Interviewer: The target is an IDEAL domain-containing protein from Halalkalibacter nanhaiisediminis.

Target: MVICLSSLLWLESERKVNEMKTINFSDLSLEVTKKQLHSMVATVLEGNYQIFWGFSKGKMILNIYNKDVNNKLTFIRHKGFLELVDVHILSQPLIQTLDTCIDFSVKVYQKSVDNNKTKKDFIYQEIDDCLLELHRQKKLNNVTNIEKLKMKLAELYEEWQACQ

Starting binder: NEEELDPNAFAFEIDSVPTKEEIKKALKKDDPSLEELAILIYYLAALIDDDEELEKKLEKAVKELQKSKKAKKLYKKMSKKFSQ

Co-folded model of the target and the binder:
């Protein structure tokens, strides 16, 4: 597995964000235990950060900041755990803390791989369904529907290729 | 240009992890201070498992912080500072 995933995510984001110097992760769904959150909070407070803890619209917003940087983590509280949903980071040291405390980079990478695998499986199923229907329409000699299904198959094949 | 703010938003600062004694003291208070309310919310958000009585105390602490002019002002100040 990518042990240096945080460095890869940082480099990719830095190239795109060199003008802004930020790294953003949105639409996450990473489970963080309350023990993991506690360890993270204790670690950053030992390390020259201050914490602003905000509550808005049912979400918990954790700002971890000093004079130079602000890092923002957004959580939704569930029964027994927290769901990390957005991360806005302006400092590399905080990514290292997240990796140590919650396996952040590994979890982000694995979620991306799992999402891509799920997308591939869905596309494959749609291709199978279209091939079955194409067979039916050829028996009916429905030229219009045959053409539509061939166009849909071409689009699905392109999508499947993009997931490789 | 934030056109809409959550009128019930609030915030507090943490400069240390609360001790078990500080949490126990805050749990027993009938009229906790703003700092004690923040300790309760940290405890309930970060440390506590499912407990119906403590969830009731969390709801009460949230309502008090939503009324707090100081906690609302802190949320606006920090939101403005970090949105730039």

All structures and outcomes here are computed predictions, not measurements.

What is the expected affinity change for the binder variant F10Y/V17H/E55Q?

Designer: A decrease. Originally, Phe10 lies against target Phe55, Val17 meets target His38 and Ala42, and Glu55 forms a salt bridge with target Arg77. The variant cannot be placed reliably, but making two hydrophobic contacts more polar and removing that charge could all contribute.

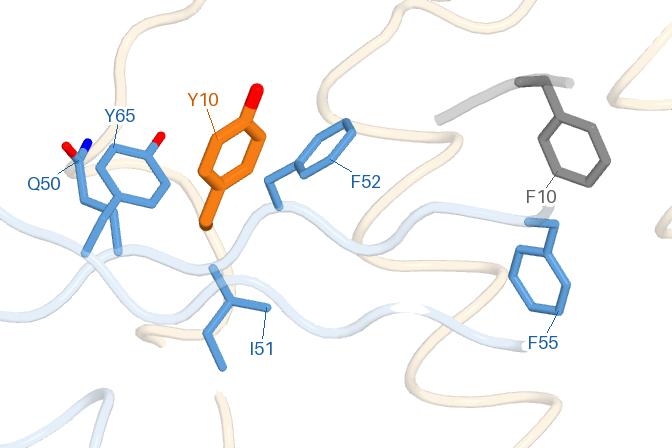
F10Y, overlaid on the earlier pose near target Phe52 and Phe55, with the old side chain gray, the new one orange and target residues blue. Only one of the repeated predictions is pictured each time, with dashes for its possible hydrogen bonds; the description keeps to bonds found in a majority of the models.

Interviewer: Is I48F/E55M/F82S worth pursuing for binding?

Designer: No, it is predicted to bind worse. Its placement is uncertain, though methionine cannot keep the salt bridge, and serine is probably too small to replace Phe82 against target Asn63, Tyr65 and Asn70.

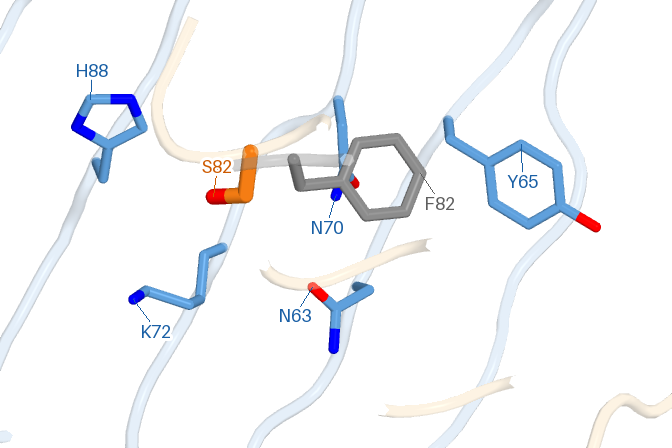
F82S beside target Asn63, Tyr65 and Asn70.

Interviewer: Describe the change in predicted affinity resulting from A46F/I48S/D50L.

Designer: It rises, making this the current lead. Ala46, in the binder's second helix, only grazes the target, whereas Phe46 nestles against target Leu37, Trp53, Met60 and Leu82. Ser48 keeps the backbone hydrogen bond to target Lys34, while Leu50 and Phe12 lose touch with target Lys79 and Phe55, respectively. Covering the hydrophobic patch plausibly helps, though no mutation is isolated.

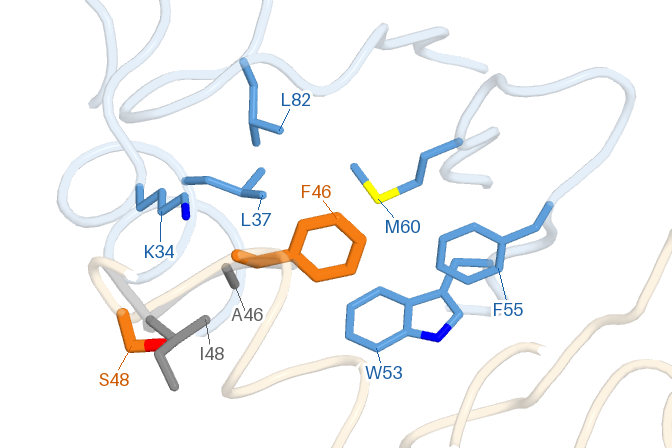
A46F/I48S with target Lys34, Leu37, Trp53, Met60 and Leu82.

Interviewer: How does A9L stack up against the current lead?

Designer: Far behind in predicted binding. Ala9 sits against target Ser56, just before the binder's strand. No dependable complex emerges with leucine, which suggests there is little room there.

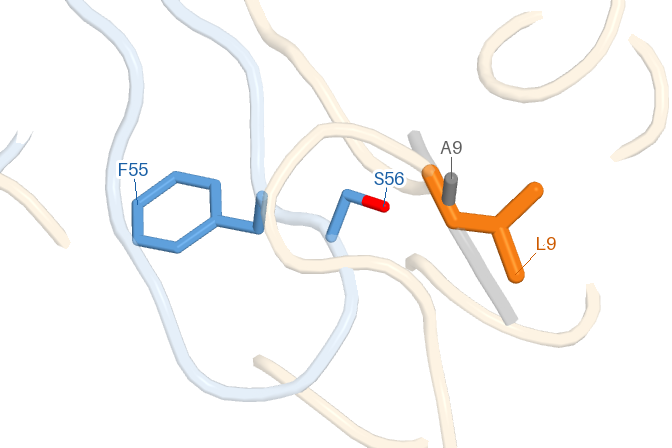
A9L, overlaid on the earlier pose near target Phe55 and Ser56.

Interviewer: Where does D6N/F46Y/L50I stand relative to the current lead?

Designer: Far behind, by prediction. Asp6, which hydrogen-bonds to target Ser56 and the Lys57 backbone, loses its charge, and Phe46 gains a hydroxyl in hydrophobic surroundings. Either might matter more than reshaping peripheral Leu50, but the binding geometry is unresolved.

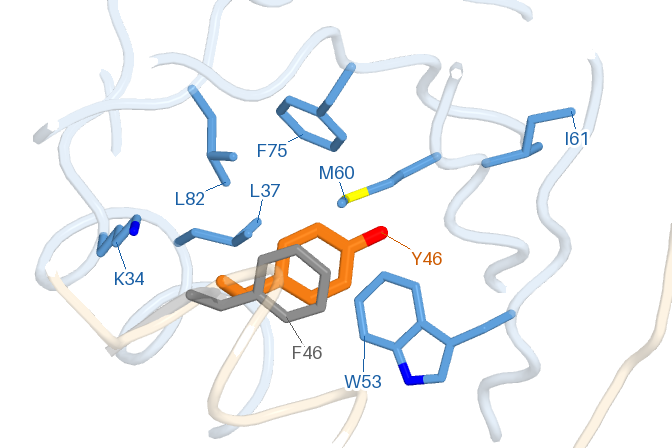
F46Y among target Leu37, Trp53, Met60 and Leu82.

Interviewer: Does D6E/A11L/F46N favour binding or disfavour it?

Designer: It strongly disfavours predicted binding. It lengthens the acid at binder position 6, enlarges Ala11 against target Phe52, and puts a polar amide at the hydrophobic patch. Without a trustworthy structure, all three remain suspects.

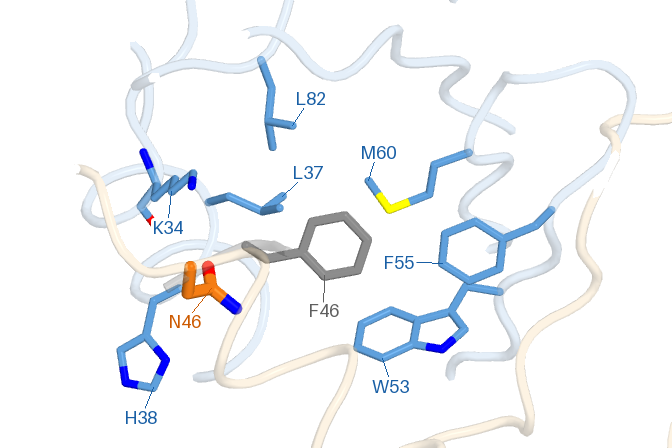
F46N, overlaid on the earlier pose near target Leu37, Trp53 and Met60.

Interviewer: What affinity change is expected for F12D/A45T/Y75F?

Designer: A large decrease. Phe12 pairs its backbone with target Trp53 and rests against it, a setting that probably suits aspartate poorly. Thr45 adds bulk at the interface, and Tyr75 loses its hydroxyl near target Gly54 and Ser56. The new contacts are uncertain.

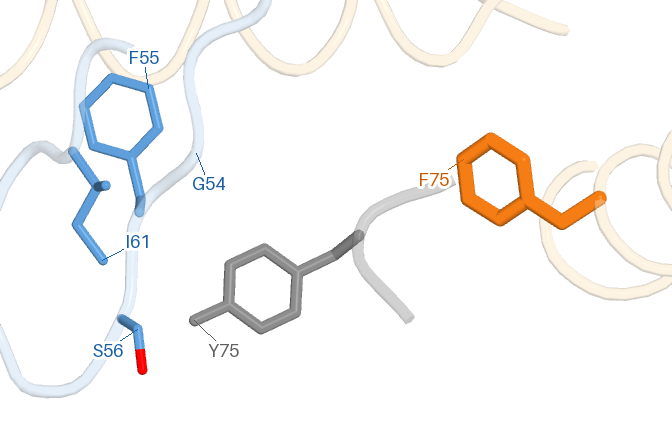
Y75F, overlaid on the earlier pose near target Gly54 and Ser56.

Interviewer: Is D6W/F12Y/L50H worth pursuing?

Designer: No, modelled binding is weaker. Tryptophan cannot accept hydrogen bonds as Asp6 does, while binder positions 12 and 50 become more polar. The variant has no clear docking arrangement to separate these effects.

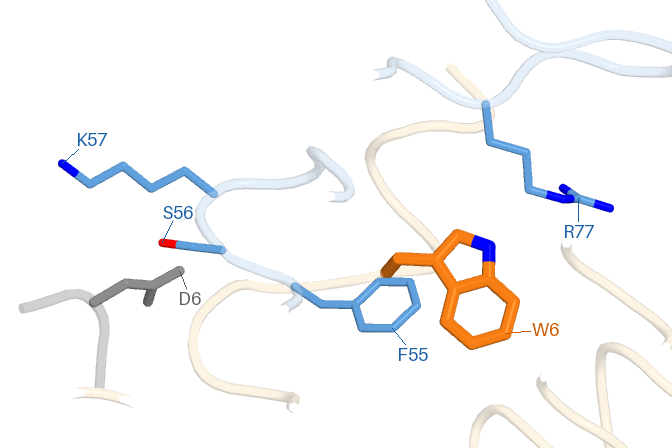
D6W, overlaid on the earlier pose near target Ser56 and Lys57.

Interviewer: Describe what F46L does to predicted affinity.

Designer: It rises, and this becomes the current lead. Like phenylalanine, Leu46 touches target Leu37, Trp53, Met60 and Leu82, while binder Ile14 loses contact with target Trp53. Leucine preserves the hydrophobic character, but the contacts don't explain the gain.

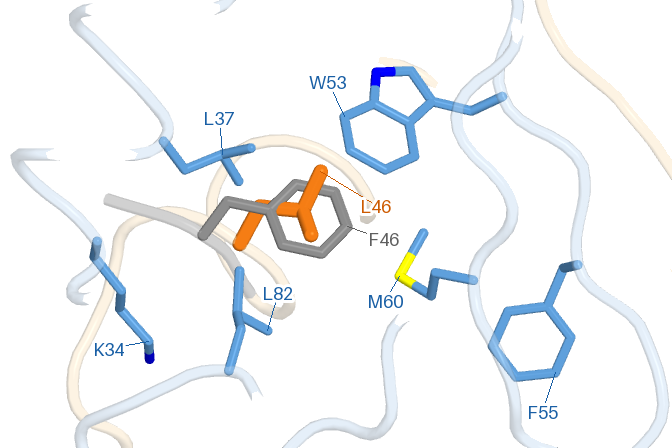
F46L among target Leu37, Trp53, Met60 and Leu82.

Interviewer: How does Y75F alone compare with the current lead?

Designer: Its predicted binding falls far behind. Tyr75, in the binder's fourth helix, lies against target Gly54 and Ser56, and phenylalanine yields no reliable complex. The hydroxyl seems important, although it shows no hydrogen bond to the target that would explain why.

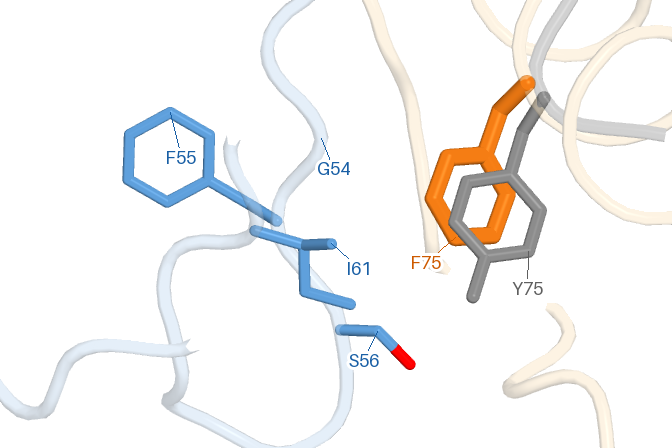
Y75F beside target Gly54 and Ser56.

Interviewer: Where does D6E alone stand?

Designer: Far behind the current lead in computed binding. Glu6 still hydrogen-bonds to target Ser56 and touches Lys57, but loses the bond to that lysine's backbone. Elsewhere, binder Phe12, Glu13 and Val17 gain contacts, while Val62 leaves target Phe55. With charge unchanged, aspartate's shorter reach probably suits this target loop better.

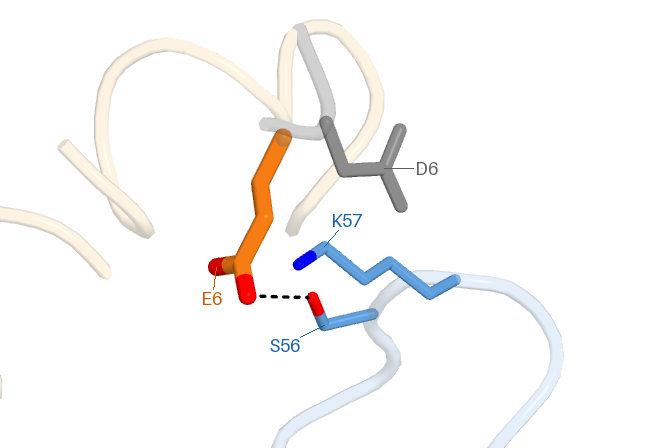
D6E beside target Ser56 and Lys57.

Interviewer: Does F10A/Y42Q/S48K favour binding or disfavour it?

Designer: The prediction is strongly unfavourable. Phe10 and Tyr42 lose the rings that meet target Phe55 and Trp53, respectively, and Lys48 may bring positive charge near target Lys34. These are inferences, since the variant's position is uncertain.

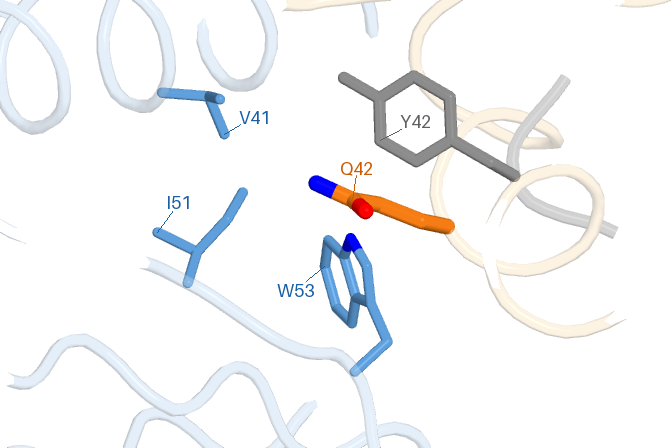
Y42Q near target Val41, Ile51 and Trp53.

Interviewer: What is the expected affinity change for A11G/L46F/L58Y?

Designer: An increase, so this becomes the current lead. Tyr58, in the binder's third helix, rests against target Arg77, which leucine only brushes; aromatic rings often suit arginine's flat charged group. Phe46 meets target Lys34, Leu37 and Trp53, giving up leucine's contacts with target Met60 and Leu82.

Gly11 largely releases target Phe52, while nearby Phe12 gains contact with target Phe55, Glu13 hydrogen-bonds to target Tyr65, and Ile14 pairs backbones with target Ile51. Glycine may let the strand settle better, but the credit belongs to the combination.

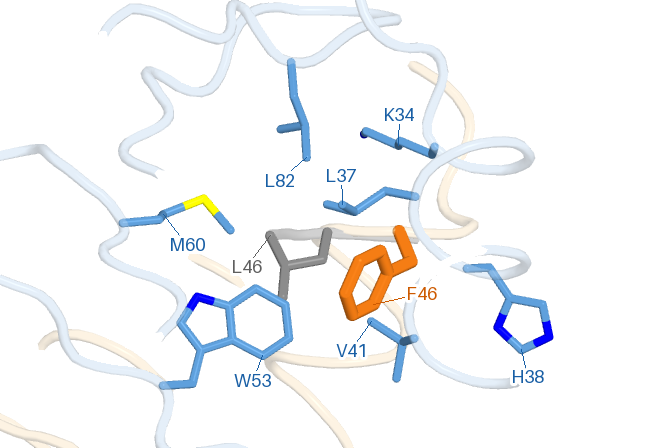
L46F among target Lys34, Leu37, Trp53 and Met60.

Interviewer: Is L44K/F46N/E55D worth pursuing for binding?

Designer: No, it is expected to bind worse. Binder position 44 switches its backbone hydrogen bond from target Arg77 to Lys34, and its new positive charge sits near both. Asn46 keeps target Leu37 and bonds to the target's His38 backbone, but leaves Trp53. The shorter Asp55 loses the salt bridge to target Arg77. Binder Tyr58 gains a hydrogen bond to that arginine, apparently too little compensation.

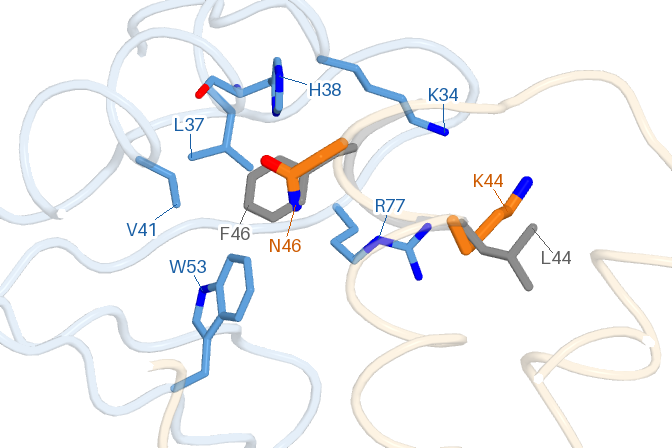
L44K/F46N near target Lys34, Leu37, His38 and Arg77.

Interviewer: Describe the change in predicted affinity from V17P/Y42M/A45D.

Designer: It falls sharply. Methionine cannot reproduce Tyr42's hydrogen bond to target His38, Pro17 constrains a contacting binder loop, and Asp45 may put charge near target Met60 and Leu82. No convincing bound structure is available to distinguish these possibilities.

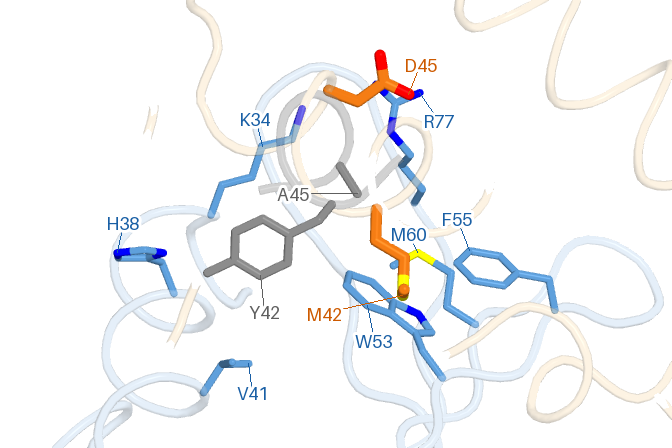
Y42M/A45D, overlaid on the earlier pose near target His38, Trp53 and Met60.

Interviewer: How does F12Y/M78Y/F82T stack up against the current lead?

Designer: Far behind in modelled binding. Tyr12 stays paired with target Trp53 but loses target Phe55. Tyr78 keeps methionine's contacts with target Phe52 and Tyr65, adding Asn63 and a hydrogen bond to Asn70. Thr82 retains only target Asn70, abandoning Phe52, Asn63 and Tyr65. The lost aromatic packing probably outweighs the additions.

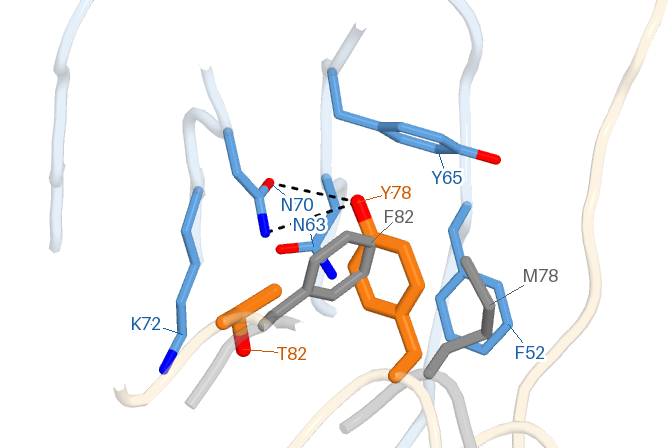
M78Y/F82T beside target Phe52, Asn63, Tyr65 and Asn70.

Interviewer: Which design is best overall?

Designer: The one carrying A11G/A46F/I48S/D50L/L58Y, predicted to bind far better than the start, with a confidently modelled interface.

Its sequence: NEEELDPNAFGFEIDSVPTKEEIKKALKKDDPSLEELAILIYYLAFLSDLDEELEKKYEKAVKELQKSKKAKKLYKKMSKKFSQ

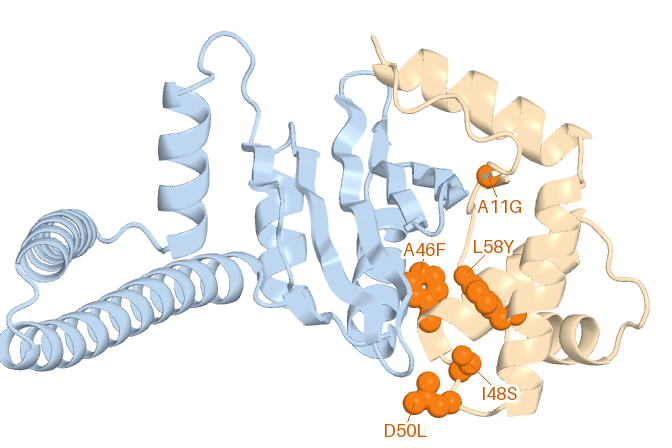
The whole final complex, with the target pale blue, the binder pale orange and side chains that differ from the start as orange spheres.

Interviewer: What does this target want from a binder?

Designer: The predictions favour backbone pairing from binder Phe10, Phe12 and Ile14 to target Phe55, Trp53 and Ile51. Around target Ser56, single mutations give the clearest preferences: short, acidic Asp6, small Ala9 and Tyr75 with its hydroxyl.

They also favour leucine or phenylalanine at binder position 46, against target Leu37 and Trp53. With less certainty, because the evidence comes from combined mutations, they support Glu55 and Tyr58 at target Arg77, Val17 and Tyr42 at target His38, and hydrophobic Met78 and Phe82 over target Phe52 and Tyr65.

They argue against lengthening the side chains at binder positions 6 and 9, making position 46 polar, shrinking the interface aromatics at 10, 12, 42 and 82, or placing positive charge beside target Lys34 and Arg77.